A tyrosine in a loop near the C-terminus of the target, a UPF0506 domain-containing protein from Digenea, received both a hydrogen bond and hydrophobic packing from the starting design, a 94-residue minibinder. The surrounding site consisted largely of loops bearing aromatic, aliphatic and acidic side chains. All structures and binding effects described here were predicted by computation, and none was measured.

Target sequence: MQFTQTTSIFTALLMLLVVSNTERCGQLGEKCSRFYKDQLPCCWPNKCQQVDEYTGKCVTCIKTDEFCVDSSECCSKSCHLYLCT

Starting binder sequence: NNNELSFEERKMFREIEELMEEVEELAEEVEEKNSSEEARMIVYMAQRLVELTTQIVKDLREQPEQLSEAKVKKVLRNAISDLKMALKMLREVL

A model of the two together, with the target as the first chain:
């Protein structure tokens, strides 16, 4: 197998992703953030529920009247105007 | 009278618009001054956040009767919080 120059950038990016993925994800109840580089995502299938200005907490599903961007995040499976129903 | 946003809601919308502008300006400055992969990822996340927040503002303004004032404020507080953190992250890599 030969490596080409065109794959070196993708390989480097994949290695950064692999390194990030070999570090742990956030367990249930641990801190998380929805929008930060290097902030650990919650371990699948947990979701990050915003708790205060700078932090969220990993939950099994996001509770009614808490911020969401996708219906699958909500305990109700319904996200309406950015709040779980 | 029922069609007007409250003073607090108007203030929060203005704050969001100002923060979004500040995030875009700082992201542009970071792109010019720091070419690292870390900075590029932070700029990307900040720009996606501005796009999401723009849509949030649009949706809330177009459907003013869908949420109570308390719920609108909750959504806006989350948006303000996210924008402030994006600024903090951008400043750290500037």
């Amino acid at each position: 197998m030969q490596f080409t120059q065109t794959t070196s950038i993708f390989t480097a990016l994949l290695m950064l992703l692999v390194v990030s993925n070999t570090e742990r994800c956030g367990q249930l109840g641990e801190k998380c953030s929805r929008f930060y580089k290097d902030q650990l995502p919650c371990c699948w299938p947990n979701k990050c529920q915003q708790v205060d200005e700078y932090t969220g907490k990993c939950v099994t599903c996001i509770k009614t009247d808490e911020f969401c961007v996708d219906s699958s995040e909500c305990c109700s499976k319904s996200c309406h105007l950015y709040l779980c129903t | 009278n029922n069609n007007e946003l409250s003073f607090e809601e108007r203030k929060m919308f203005r704050e969001i618009e100002e923060l979004m502008e500040e995030v875009e300006e700082l992201a542009e400055e970071v792109e010019e001054k720091n070419s690292s992969e870390e900075a590029r990822m932070i700029v990307y996340m900040a720009q996606r956040l501005v796009e999401l927040t723009t849509q949030i503002v649009k949706d809330l303004r177009e459907q003013p009767e869908q949420l109570s004032e308390a719920k609108v404020k909750k959504v806006l507080r989350n948006a303000i919080s996210d924008l402030k953190m994006a600024l903090k992250m951008l400043r750290e890599v500037l």

The binder faced this tyrosine, Y82, and the rest of the site with its second and third helices and the loop between them. Each mutant was made from, and compared with, the best binder so far, termed the reference.

## N78Q

N78, in the binder's third helix, packed against target F67. The N78Q change was predicted to help binding, and the mutant became the reference. Glutamine kept the contact with F67 and also reached Q50, in a target strand. Its extra methylene probably let the same amide chemistry cover more of the target surface.

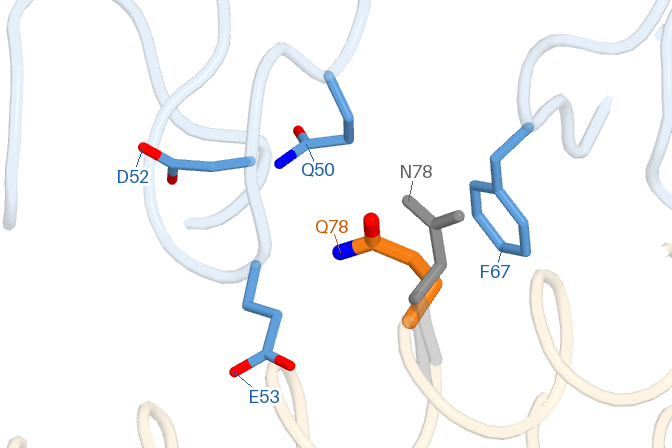
Binder substitution N78Q, with the old side chain in gray, the new one in orange, and target Q50, D52, E53 and F67 in blue. Here and below, any dashes link polar atoms that lie close in one sampled model; the text counts only contacts that most of the models share.

## E69D

E69, also in helix 3 of the binder, had no persistent contact with the target. The predicted effect of E69D was weaker binding, so glutamate was retained. Aspartate was equally unengaged, and the contacts did not explain the loss, although its lower helix propensity may have contributed.

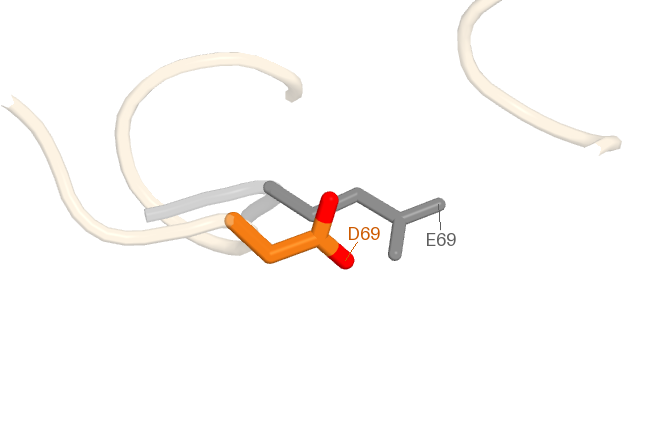
Binder substitution E69D, with no target residue near enough to be drawn.

## E38A+R77Q+D82S

Binder E38, in helix 2, formed a salt bridge with target K37. In helix 3, R77 grazed target E53 and D82 lay against target F35. With E38A+R77Q+D82S, binding was expected to be poorer, and the reference stood. Q77 and S82 preserved their predecessors' contacts, whereas A38 no longer engaged the target. The lost charge pair was a plausible cause, but none of the substitutions was tested alone.

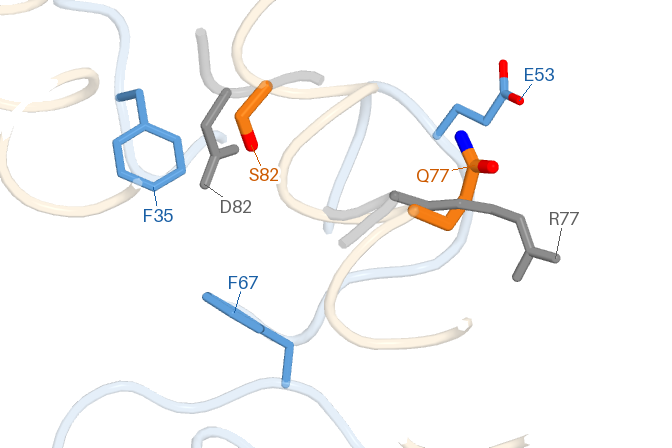
Binder substitutions D82S and R77Q beside target F35, E53 and F67.

## D59S

D59, in the binder's second helix, hydrogen-bonded to target Y82 and packed against it. In the predictions, D59S was a large setback, and it was discarded. The mutant could not be placed reliably on the target, so its contacts were unknown. Serine is shorter and uncharged, and probably could not replace the carboxylate as a partner for the tyrosine hydroxyl.

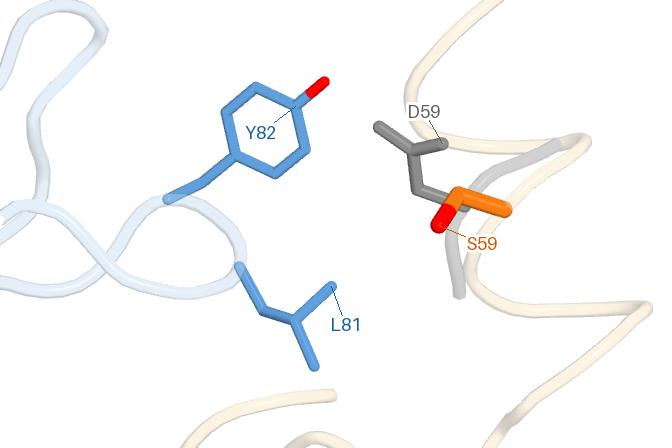
The D59S mutant superimposed on the reference pose, with target L81 and Y82.

## I56L

Binder I56, about a turn earlier in helix 2, rested against target F67 and Y82. The binder with I56L was predicted to bind less avidly than the reference and was set aside. Leucine held Y82 but lost F67, and binder L49 lost its contact with target F35. Since the two side chains are isomers, the shape of β-branched isoleucine appeared to suit this aromatic pair better.

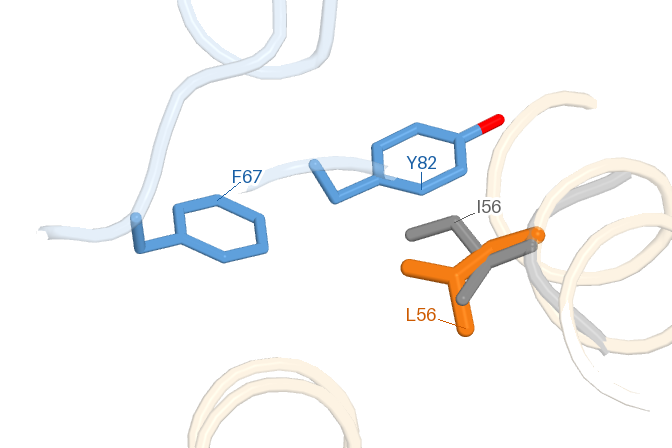
I56L with target F67 and Y82, the previous binder superimposed on the mutant's pose.

## M45I

In the reference, M45 of helix 2 only brushed target F35. The M45I mutant gained predicted affinity and became the new reference. Isoleucine packed against F35, suggesting that a branched, less flexible side chain offered the ring a better-defined hydrophobic surface than methionine had.

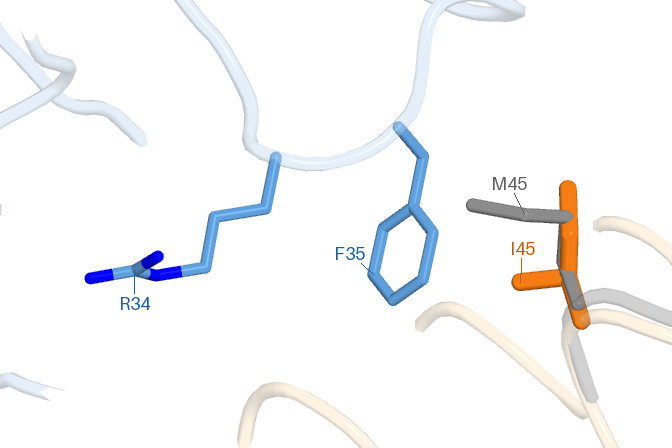
Binder substitution M45I beside target R34 and F35.

## I56L+Q63E+M89I

Binder I56 contacted target F67 and Y82, Q63 in the connecting loop lay against target L81, and M89 in helix 3 touched target F35 and K37. The I56L+Q63E+M89I change was predicted to hurt binding severely and was not kept. No dependable model of the complex emerged. I56L had been unfavorable alone, and a new charge beside L81 or β-branching at binder position 89 may have added to the cost, but their shares could not be separated.

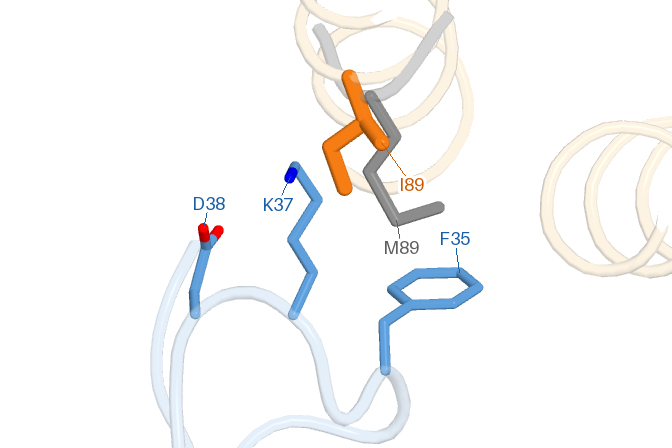
M89I with target F35, K37 and D38, the mutant superimposed on the reference pose.

## Q63R+K74E+E92L

Binder Q63 packed against target L81. In helix 3, K74 hydrogen-bonded to the backbone of target D65 and met target E66 through packing and a salt bridge, while E92 lay near the like charge of target D38. The computed effect of Q63R+K74E+E92L was much weaker binding, which left the reference unchanged. The mutant's position on the target was uncertain. Charge reversal opposite E66 was the most obvious suspect, since it would turn attraction into repulsion, although K74E was not examined separately.

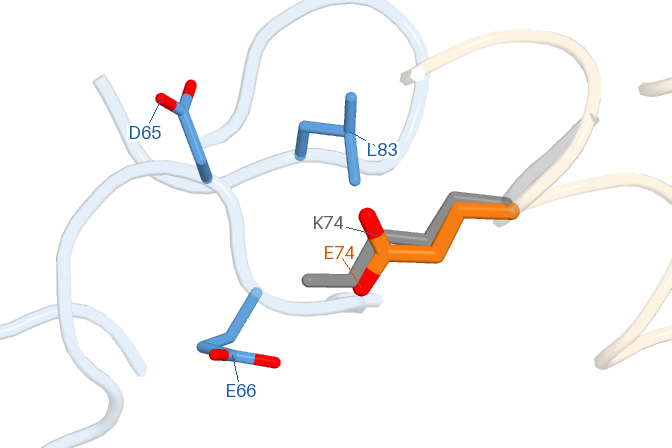
K74E with target D65, E66 and L83, the mutant superimposed on the reference pose.

## L67P

L67, in the binder's connecting loop, contacted target L81 and L83. With L67P, binding was predicted to be poorer, and leucine was kept. Proline touched only L81, binder Q66 lost its own contact with that residue, and the salt bridge from binder K71 to target D65 disappeared. Proline's constrained backbone may have reshaped the loop and the start of helix 3.

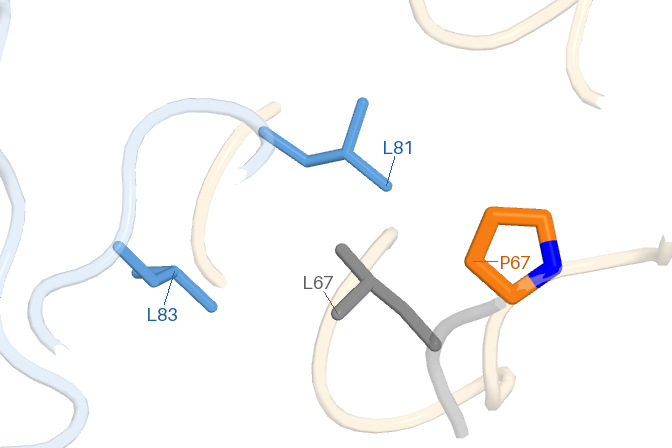
Binder substitution L67P beside target L81 and L83.

## D82M+M85Y+K88R

All three positions lay in the binder's third helix. D82 by now only skimmed target F35 and F67, M85 packed against F35, and K88 grazed target D38. D82M+M85Y+K88R was a computed improvement and became the reference.

M82 packed against target F35, and Y85 lay against target Y36 while hydrogen-bonding to the backbone of target K37. R88 had no lasting partner. Elsewhere, binder L52 gained target F35, and binder S81 gained target Y54 but lost its hydrogen bond to the backbone of target E53. Binder E38 lost its salt bridge, and I45 its packing with F35. Better nonpolar coverage of the aromatic residues plausibly outweighed these losses, although no single substitution could be credited.

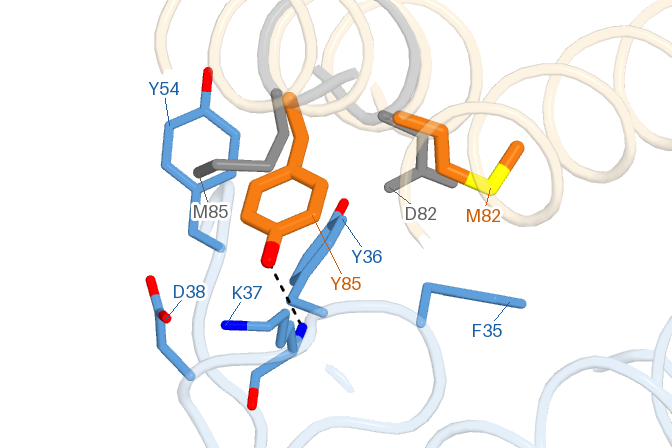
M85Y and D82M with target F35, Y36, K37, D38 and Y54, the previous binder superimposed on the mutant's pose.

## Y85L

Binder Y85 contacted target Y36 and the backbone of target K37. The binder with Y85L was expected to bind about as avidly as the reference, so tyrosine stayed. Leucine gave up the hydrogen bond but packed against target F35, Y36 and Y54. Binder E38 regained its salt bridge, and binder M89 and E92 met Y36 through packing and a hydrogen bond, respectively, while binder S81 lost Y54. These exchanges apparently balanced, suggesting that the tyrosine's hydrogen bond was replaceable.

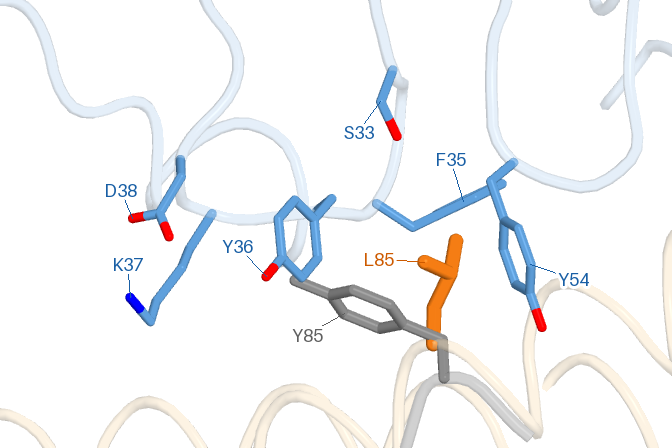
Binder substitution Y85L among target S33, F35, Y36, K37, D38 and Y54.

## K84R

K84, in helix 3 of the reference, made only marginal contact with target Y54. The K84R mutant roughly kept the predicted affinity of the reference and was not adopted. Arginine touched Y54 just as lightly, consistent with a peripheral position that accepted either long, basic side chain.

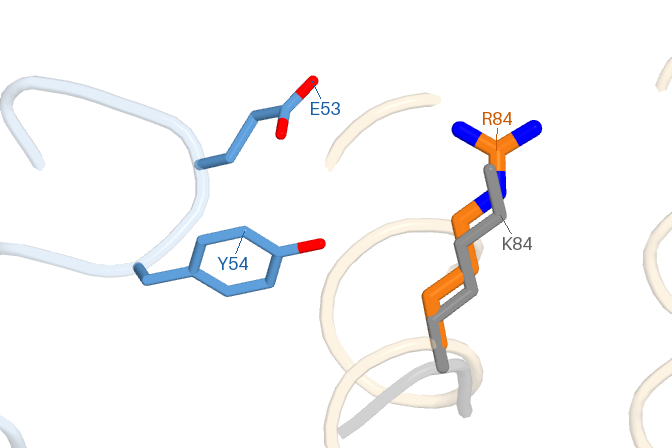
Binder substitution K84R beside target E53 and Y54.

## Q63H

Binder Q63 lay against target L81 from the connecting loop. The Q63H change was computed to be neutral for binding, and glutamine remained. Histidine maintained the contact, while binder Q66 traded its packing against L81 for a hydrogen bond to target H80. An imidazole ring seemed to cover the leucine about as well as glutamine did.

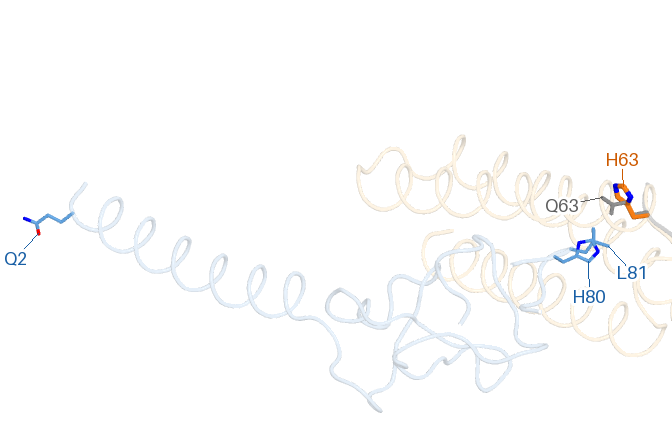
Binder substitution Q63H with target Q2, H80 and L81.

## Q66D

Q66, in the same binder loop, also contacted target L81. The expected effect of Q66D was neither stronger nor weaker binding, and the reference stood. Aspartate kept L81 and added a hydrogen bond to target H80, and binder M89 came against target K37. The new bond may have done little more than repay the cost of taking water away from the carboxylate.

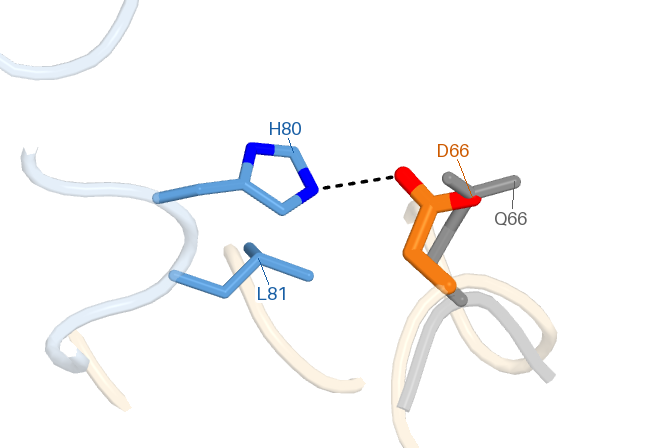
Binder substitution Q66D beside target H80 and L81.

## E62D

E62, at the end of the binder's second helix, had no stable partner on the target. With E62D, binding was predicted to be comparable, and the substitution was not carried forward. Aspartate likewise stayed out of the interface. The distant salt bridge between binder E38 and target K37 reappeared without evident benefit.

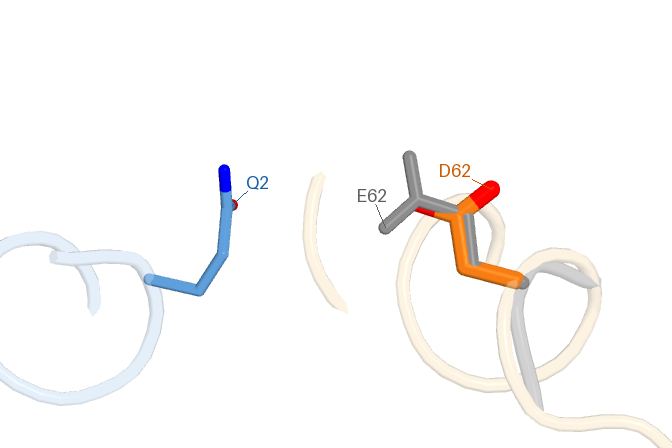
Binder substitution E62D with target Q2.

## L5F

L5, in a loop near the binder's N-terminus, made no sustained contact with the target. L5F was a predicted improvement and became the reference. Phenylalanine did not engage the target either, so the contacts offered no explanation for the gain.

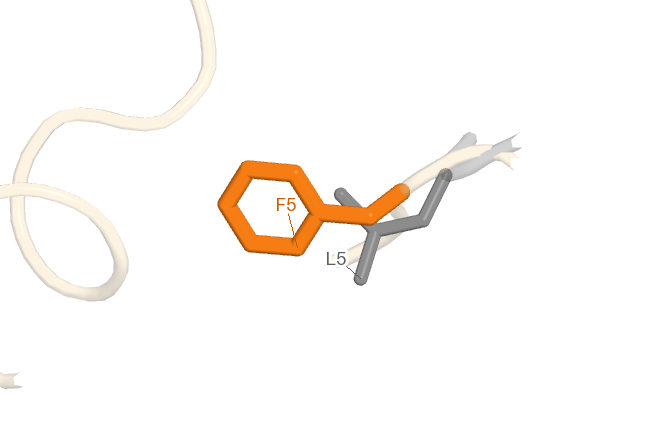
Binder substitution L5F, with no target residue within drawing range.

## The resulting design

The best design overall carried L5F+M45I+N78Q+D82M+M85Y+K88R. It was predicted to bind far better than the starting design, and its interface was modelled with confidence.

Final binder sequence: NNNEFSFEERKMFREIEELMEEVEELAEEVEEKNSSEEARMIVYIAQRLVELTTQIVKDLREQPEQLSEAKVKKVLRQAISMLKYALRMLREVL

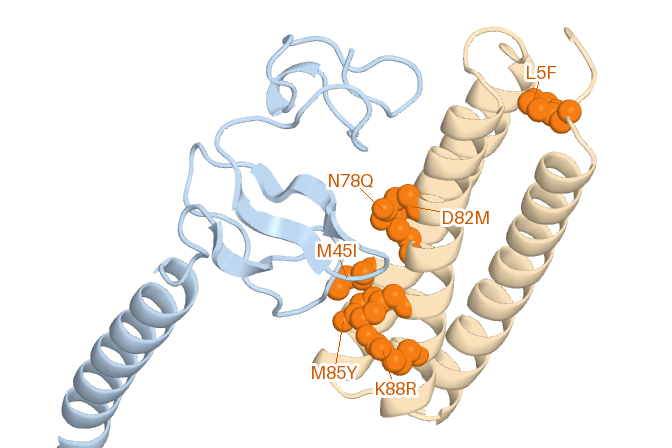
The final complex, with the target in pale blue, the binder in pale orange, and side chains that differ from the start as orange spheres.

Around target Y82, the predictions favored aspartate at binder position 59 as a hydrogen-bond partner and isoleucine at 56 to span target F67 and Y82, with binder V75 packing alongside. Glutamine at 78 extended this coverage to target Q50. Binder L67 supplied an aliphatic contact to target L81, and binder K71 and K74 offered positive charge to target D65 and E66.

At target F35, Y36 and Y54, the predictions favored sizeable hydrophobic side chains. Binder L49, L52 and M82 covered F35, and either tyrosine or leucine served at 85. Isoleucine at binder position 45 helped when introduced, though its contact did not persist, and phenylalanine at 5 helped for no visible reason. Q63H, Q66D, K84R and E62D were tolerated without gain, even where a hydrogen bond was added.

The predictions disfavored serine at binder position 59, leucine at 56, proline at 67 and aspartate at 69. On the less direct evidence of a combined mutant, they also argued against an acidic residue at 74, facing target E66.